Fitting a small helical binder to a broad, mixed surface of Internalin-A

The site on Internalin-A from Mycolicibacterium posed a problem of mixed chemistry. Its strands and loops displayed aromatic rings among small polar groups and charges of both signs. A binder had to cover the greasy patches while finding partners for the polar atoms it shielded from water.

Target sequence: MSLNDIYGDGDDLSAIIDDPDALLAWFEKASTTAASRRAQIQAASREVRDEFDAELGFPGCDISINQNAIGGITRSARLDSRADLSEAQWEQLGAFMAAHDITGLNTTFIPRTDLDFLQHVPFITALNFAERATSIEGLHCLSDQLQWLAWSTQRKHSLSVLRRFPHLRVLAIGRGKDFDVLAELRELRWISVNNTAMPTLDILTGLPNIQRVTLGSGKPPDLSALATLPQLQFLDIGQWRQLTDTDLAVLSDCTGLRALELSGLPNITALPDLSRLTHLQVVAIESMKSLVDISGLAAAPNLTWLWAYSKAFTNQSFAPFLGHPTLTSLTPGESTAVYTAVAEQFPNPPFPGKRYDSAYINYRAALYHHTGGLPSAHTS

The starting binder, a helical miniprotein of 65 residues: SFVDELLKQYEDVDLENVTKEDIKKFQQNQFLFETFIDSGDLTDEEIERLKKIRRIFIDKKQDFD

In silico complex, binder last:
């Protein structure tokens, strides 16, 4: 049985994405039927993995076939530091991947200093490349159909090669230089930039398809470009020491947001008024040591799931959420004292939330995949 | 496994007594946590292991801020 026969590209949530009750009903139905689907996926996956082990079985190589949060199947070869393959072994791996429609490749930790092994897998659409590479010329082996790229290196290689990949939908960058090329990648849906000195977010202005932005540690950026992204639905900002309340004021203008994650922003004391974010359903706030005033978040009229942790929170921090019309899950982080005090202040608390409530964690994951989408073999 | 390779970098870390050097190492690798958690390439168990480690470092960083 082919894995495509079971699940294909995942469920289409377009009709229900703005209806929290319909999404919850969908999730409960999916959970009820998941055991049969999971067993079918596991059986088919075992057949492919058993074939790999019998025919090739290279040390440090694993075939990963997994179901994402919306039921789509991802297929990749994952290579760890033991996978020091010869050119003949790379050719055999490439042939196996082609025969089984495996188009994802993760080589982050392999002991290669070049990417020339990519000549054996020119057909892949998703790549995490070797972090040790001192030459990235091997990227020229790949077709222009690459859709997902984790630029995994801590070396400042030039990003100009990305011009070869006009169909990139997902790009994650650890470190790099020559960021101007990003303005040419008009099919980008999700960009993730970690602790690299991306010189400005203005590069992203006018990119028509960005739905998701993840910003890790960096210099204090002008965030105003975020309000110019017409399809921005998911925003994750973390570990930006120098961001201030004034810098976050732009969030009030990001009216298409469905999900917001804020973490490790030590100089943020209050959130702006989010009353115009009528699509905002899911918010995670983590480790925000100075944040005491989240009343701006309580103004979001359709907020449904809130996971919120700050050492500065008190029971008064949550008082604005009393009687919120749509909030069904409120998780005040891991502080037992804050959690108990919050529950006692609300005669009918809007949860049954916990930090790791699996129903609501899976709903957030489904929302993430709907807004950002990960490429799988032969998906559009 | 691949998740084990990433987490191996933290196997000697005392998670109850995280140091500034441990936090710096985590920050250098944080993008890997983000890309893999949301990749669809991991099992639920693998995702949970990465999320737990990530959260511990984010929480402990507050002790140095």
């Amino acid at each position: 049985m082919s894995l495509n026969d079971i699940y294909g590209d995942g469920d289409d949530l377009s009709a229900i994405i703005d209806d929290p009750d319909a999404l919850l009903a969908w999730f409960e139905k999916a959970s009820t039927t998941a055991a049969s689907r999971r067993a079918q996926i596991q059986a088919a996956s075992r057949e492919v993995r058993d074939e790999f082990d019998a025919e090739l079985g290279f040390p440090g190589c694993d075939i990963s076939i997994n179901q994402n949060a919306i039921g789509g199947i991802t297929r990749s070869a994952r290579l760890d530091s033991r996978a020091d393959l010869s050119e003949a072994q790379w050719e055999q791996l490439g042939a196996f991947m082609a025969a089984h429609d495996i188009t994802g490749l993760n080589t982050t930790f392999i002991p290669r200093t070049d990417l020339d092994f990519l000549q054996h897998v020119p057909f892949i659409t998703a790549l995490n490349f070797a972090e040790r590479a001192t030459s990235i010329e091997g990227l020229h082996c790949l077709s222009d159909q690459l859709q997902w790229l984790a630029w995994s290196t801590q070396r400042k290689h030039s990003l100009s090669v990305l011009r070869r990949f006009p169909h990139l939908r997902v790009l994650a960058i650890g470190r790099g230089k020559d960021f101007d090329v990003l303005a040419e990648l008009r099919e980008l849906r999700w960009i993730s930039v970690n602790n690299t000195a991306m010189p400005t977010l203005d590069i992203l202005t006018g990119l028509p398809n960005i739905q998701r932005v993840t910003l890790g540690s960096g210099k204090p950026p002008d965030l105003s470009a975020l309000a110019t992204l017409p399809q921005l639905q998911f925003l994750d900002i973390g570990q930006w020491r120098q961001l201030t309340d004034t810098d976050l004021a732009v969030l009030s203008d990001c009216t298409g947001l469905r999900a917001l994650e804020l973490s490790g922003l030590p100089n943020i004391t209050a959130l702006p008024d989010l009353s115009r974010l009528t699509h905002l359903q899911v918010v995670a706030i983590e480790s925000m040591k100075s944040l005491v005033d989240i009343s701006g978040l309580a103004a979001a009229p359709n907020l449904t799931w809130l996971w919120a942790y700050s050492k500065a929170f008190t029971n008064q921090s949550f008082a604005p959420f009393l009687g919120h019309p749509t909030l069904t899950s409120l998780t005040p982080g891991e502080s037992t004292a804050v959690y108990t005090a919050v529950a006692e202040q609300f005669p009918n608390p809007p949860f049954p939330g916990k930090r790791y409530d699996s129903a609501y964690i899976n709903y957030r994951a489904a929302l993430y995949h709907h807004t950002g989408g990960l490429p799988s073999a032969h998906t559009s | 496994s691949f998740v084990d390779e990433l987490l191996k970098q933290y196997e000697d870390v005392d998670l109850e007594n995280v140091t500034k050097e441990d936090i710096k190492k985590f920050q250098q690798n944080q993008f890997l946590f983000e890309t893999f958690i949301d990749s669809g390439d991991l099992t639920d168990e693998e995702i949970e292991r990465l999320k737990k480690i990530r959260r511990i470092f984010i929480d402990k960083k507050q002790d140095f801020d």

All structures and outcomes described here were computer predictions, and none was measured. Each variant was compared with the reference, meaning the best design up to that point, which was initially the starting binder.

The first variant carried p.Gln9Leu, in the binder's first helix, and its predicted binding was equivalent to that of the reference. Gln9 had only grazed the target's Phe109, and leucine made no lasting contact. A hydrophobic side chain earns little without a surface to lie against, which probably applied here. The edit was not kept.

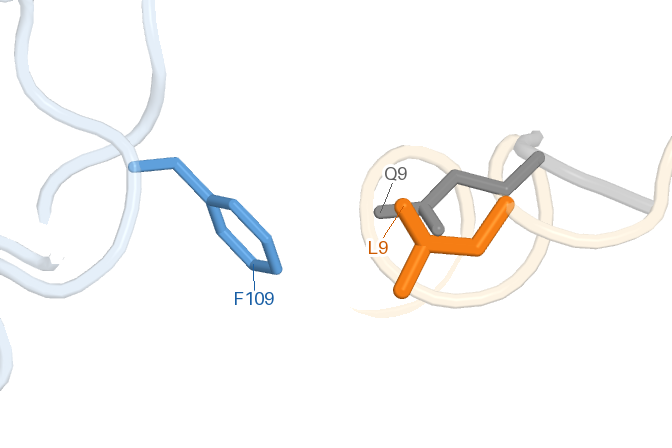
The edit p.Gln9Leu near target Phe109, with the old side chain in gray, the new one in orange and target residues in blue. Each close-up shows one of several predicted models, with close polar atoms joined by dashes; only those that persist from model to model count as bonds in the text.

For p.Phe31Thr, in the second helix, predicted binding moved neither up nor down. The phenyl ring had rested on the target's Ser152, Gly174 and Asn194, whereas the smaller threonine just brushed Ile173, Gly174 and Asn194. Elsewhere, binder Asp41 gained packing against target Leu374. The ring was apparently dispensable in this setting, but phenylalanine stayed.

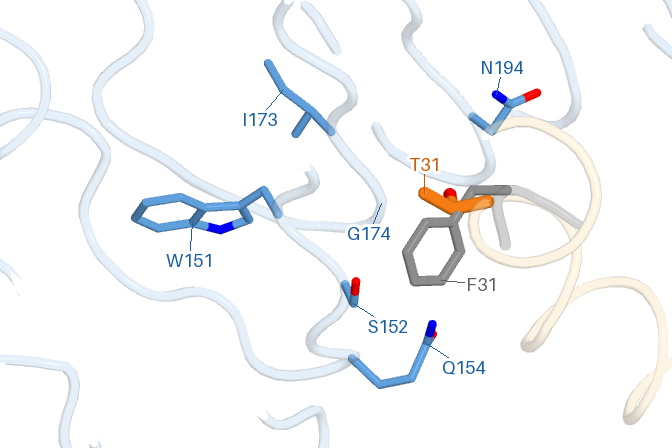
The edit p.Phe31Thr, with target residues including Ser152, Ile173, Gly174 and Asn194.

The calculations indicated that p.Glu34Val, also in the second helix, was neutral toward complex formation. Glu34 had sat near the like charge of target Asp236. Valine removed that pairing and packed against target Thr214, while binder Arg55 lost a hydrogen bond to target Tyr356. Relieving a repulsion sounds helpful, but any benefit may have been small or offset, and the reference was unchanged.

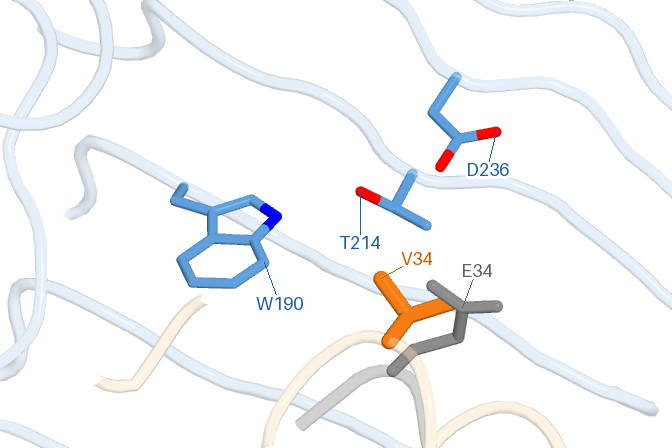
The edit p.Glu34Val beside target Trp190, Thr214 and Asp236.

The variant with p.Asp59Ser, in the third helix, matched the reference in the predictions. Aspartate had hydrogen-bonded to target Ser287 while lying close to the negative Glu334; serine hardly reached either. The binder's Ile58 also lost its packing on Ser287. Giving up a bond along with a repulsion plausibly made an even trade, and Asp59 remained.

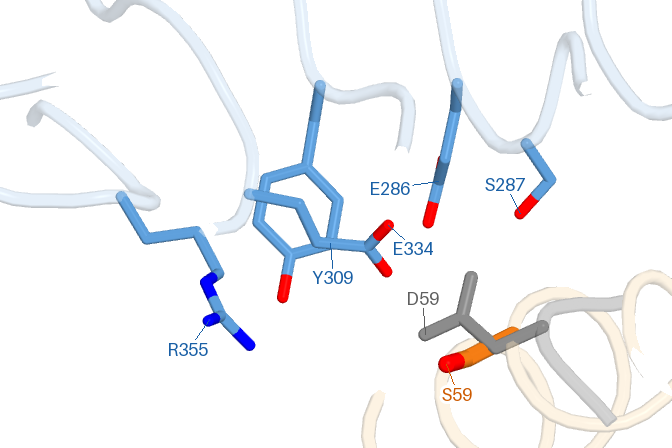
The edit p.Asp59Ser, with target residues including Ser287 and Glu334.

Set against the reference, p.Phe2Ser gave equivalent predicted binding. At the start of the first helix, Phe2 had lain against the target's Arg78, Asn106 and Phe109. Serine left Arg78 but still touched Phe109 and hydrogen-bonded to Asn106, and binder Ser1 and Glu5 gained hydrogen bonds to target Asp80 and Ser81, respectively. These polar contacts may have compensated for the ring. The edit was set aside.

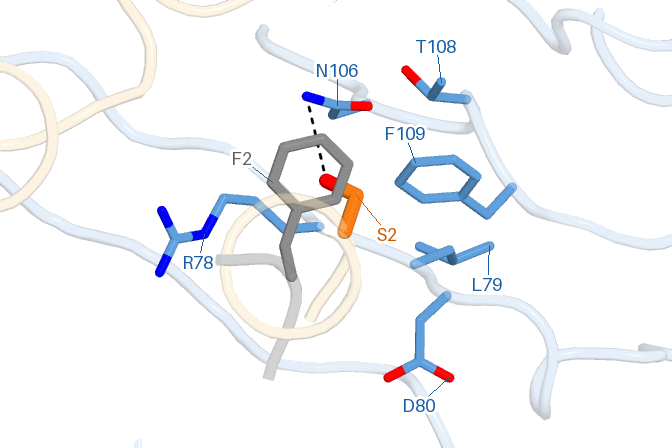
The edit p.Phe2Ser, with target residues including Arg78, Asp80, Asn106 and Phe109.

With p.Leu32Ile, in the second helix, predicted binding showed no clear shift. Leucine had packed against target Thr108; its isomer reached Phe109 as well, and binder Phe31 picked up target Ile173. The patch seemed to accept either aliphatic shape, so the extra contacts brought no evident advantage and Leu32 was retained.

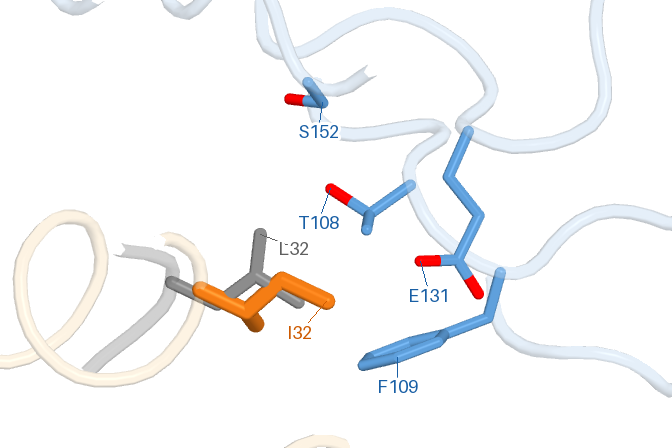
The edit p.Leu32Ile beside target Thr108, Phe109, Glu131 and Ser152.

According to the calculations, p.Glu46Asp, in the third helix, neither favored nor disfavored the complex. Glu46 had formed a salt bridge with target Arg78, and aspartate, shorter by a methylene group, held no stable contact. The binder shifted its pose, with its Phe31 leaving target Ser152, Gly174 and Asn194 for Trp148. The new arrangement may have made up for the lost bridge, but it was not adopted.

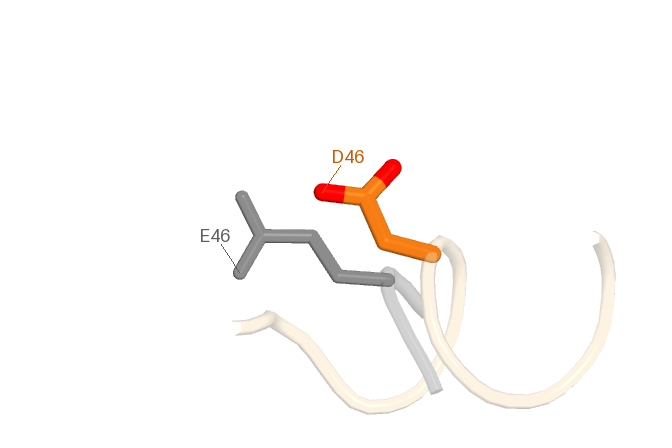
The edit p.Glu46Asp, with the old binder laid onto the new pose and no target residue near enough to be drawn.

The variant bearing p.Arg54Lys, in the same helix, was predicted to stand level with the reference. Arginine had found no consistent partner, whereas lysine formed a salt bridge with target Glu261. Pairing charges costs them some of their hydration, which may explain why the bridge added nothing overall. The starting binder remained the reference.

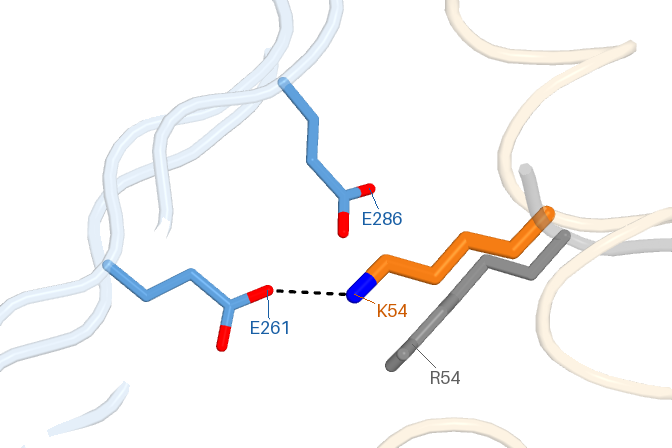
The edit p.Arg54Lys near target Glu261 and Glu286.

At the neighboring position, p.Arg55Lys gave stronger predicted binding than the reference. Arg55 had formed a salt bridge with target Glu334 and a hydrogen bond with Tyr356, but it had also pressed against the positive Arg355. Lysine kept the bridge, left Arg355 and Tyr356, packed against Glu286 and Tyr309, and hydrogen-bonded to Ser287. Its compact ammonium group probably suited this acidic, polar niche better than a broad guanidinium group did. This variant became the reference.

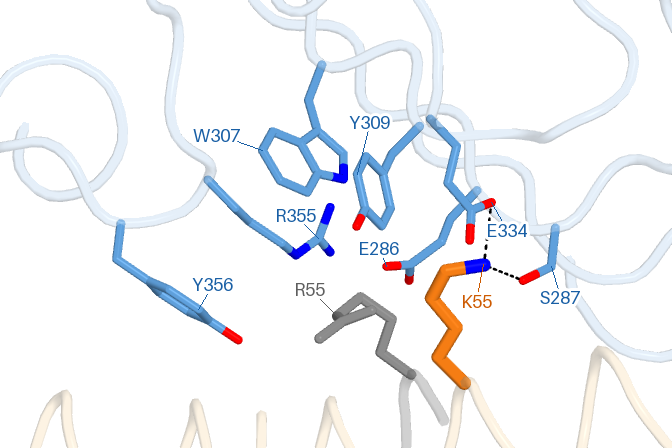
The edit p.Arg55Lys, with target residues including Glu286, Ser287, Tyr309, Glu334 and Arg355.

For p.Phe2Leu, the direction of predicted binding was upward. Leucine preserved the ring's contacts with target Arg78, Asn106 and Phe109 and added Asp80, which binder Glu5 ceased to pack against. Binder Asp41 also gained a backbone hydrogen bond to Arg78. Since serine had been tolerated here, the position evidently did not require an aromatic ring; leucine may have fitted the patch better than either the rigid ring or the small hydroxyl side chain. The edit joined Lys55 in the reference.

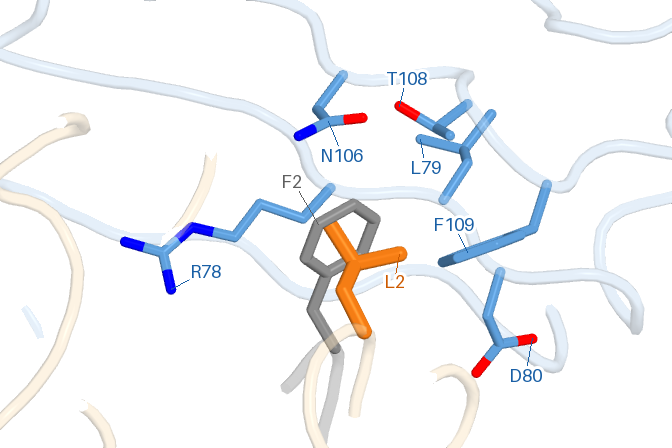
The edit p.Phe2Leu, with target residues including Arg78, Asp80, Asn106 and Phe109.

The calculations indicated that p.Gly40Lys, in the loop between the second and third helices, disfavored complex formation. Glycine had lightly touched target Asn66. Lysine packed against Asn68, but the pose shifted, and although new contacts appeared, binder Leu2 lost target Asp80 and binder Phe31 lost target Trp151. Glycine permits backbone angles and close approaches that other residues find difficult, and the loop may have relied on that freedom. Gly40 was kept.

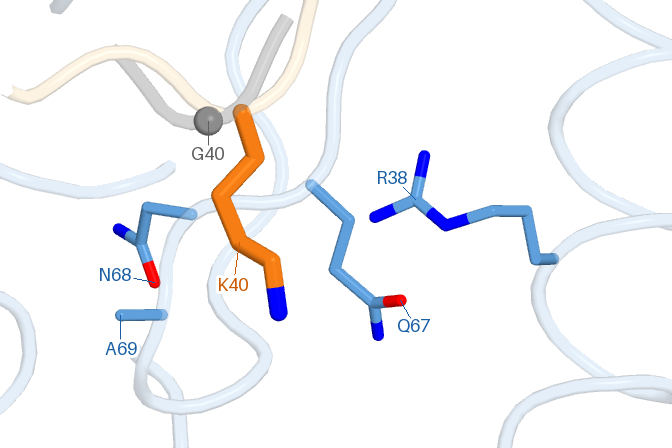
The edit p.Gly40Lys near target Arg38, Gln67, Asn68 and Ala69, with the old binder laid onto the new pose.

The variant with p.Gln27Asn, in the second helix, was predicted to outperform the reference. By this stage Gln27 had no persistent target contact, and asparagine merely skimmed Asn195, so the residue's own contacts did not explain the result. The gains lay elsewhere: binder Gln30 hydrogen-bonded to target Ser217, and binder Lys61 bonded to and packed against target Gln239. The shorter amide may have acted indirectly by letting these side chains settle. The edit was carried forward.

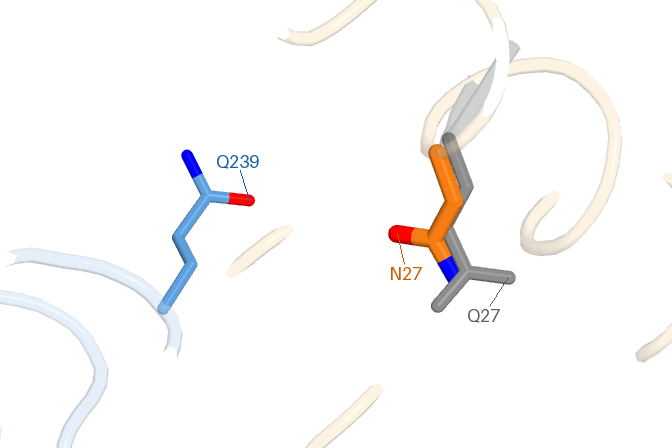
The edit p.Gln27Asn, shown with target Gln239.

Compared with this reference, p.Lys51Phe, in the third helix, gave weaker predicted binding. Lysine had made only glancing contact with target Tyr356, while phenylalanine packed against both Arg355 and Tyr356. Binder Arg54 gained a salt bridge to target Glu286, but back in the loop, binder Asp41 lost its hydrogen bond to target Ser64 and its packing on Leu374. Local gains may thus have come at a greater cost elsewhere, and the edit was dropped.

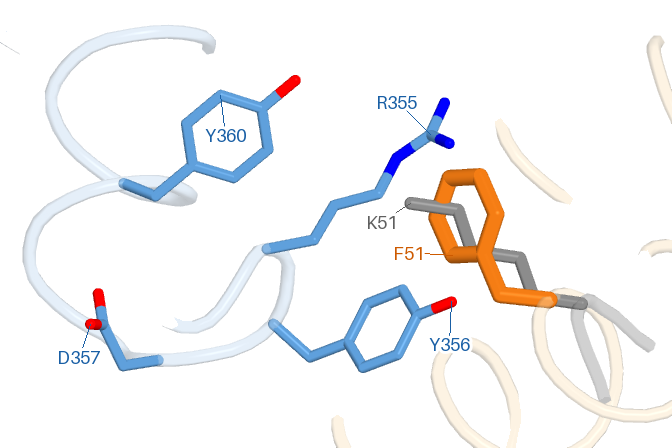
The edit p.Lys51Phe beside target Arg355, Tyr356, Asp357 and Tyr360.

For p.Lys55Arg, which restored the starting residue, predicted binding went sharply downward. Lysine had engaged the target's Glu286, Ser287, Tyr309 and Glu334; arginine only grazed Glu286 and did not recover even its original salt bridge. Binder Gln30 and Asp41 also lost hydrogen bonds to target Asn194 and Ser64, respectively. The comparison had now favored lysine in both directions, suggesting that side-chain shape mattered beyond positive charge. Lys55 stayed.

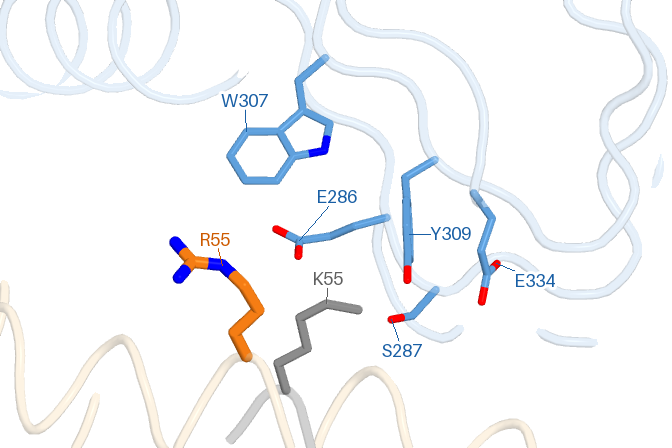
The edit p.Lys55Arg, with target residues including Glu286, Ser287, Tyr309 and Glu334.

The best design overall combined p.Arg55Lys, p.Phe2Leu and p.Gln27Asn. It was predicted to bind far better than the starting binder, and its interface was modelled with confidence.

Final sequence: SLVDELLKQYEDVDLENVTKEDIKKFNQNQFLFETFIDSGDLTDEEIERLKKIRKIFIDKKQDFD

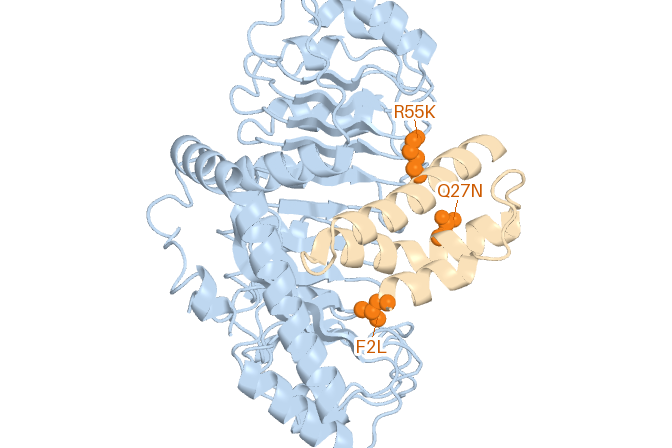
The whole final complex, with the target in pale blue, the binder in pale orange and the side chains that differ from the start as orange spheres.

Taken together, the predictions favored lysine at binder position 55, among the target's Glu286, Ser287, Tyr309 and Glu334, and leucine at position 2, where binder Leu6, Leu32 and Phe36 helped it cover target Phe109. They also favored asparagine at position 27, probably for indirect reasons. Polar binder residues carried much of the remaining modelled interface: Asp41 bonded to target Ser64, Asn66 and Ser76, Gln30 to Asn194 and Ser217, and Gln62 to the backbone of Ser287 and Lys289. Binder Asp38, Glu46 and Asp65 paired with target Arg212, Arg78 and Arg241, respectively. Binder Phe31 covered the region around target Trp151, although position 31, like 34, 46 and 59, had tolerated a replacement in the starting binder.

The predictions argued against arginine at binder position 55, lysine in place of the loop glycine at 40, and phenylalanine at 51. Adding a contact or removing a like-charge pair was not sufficient by itself; the favored side chains appeared to fit their own surroundings while leaving the wider network of polar contacts largely intact.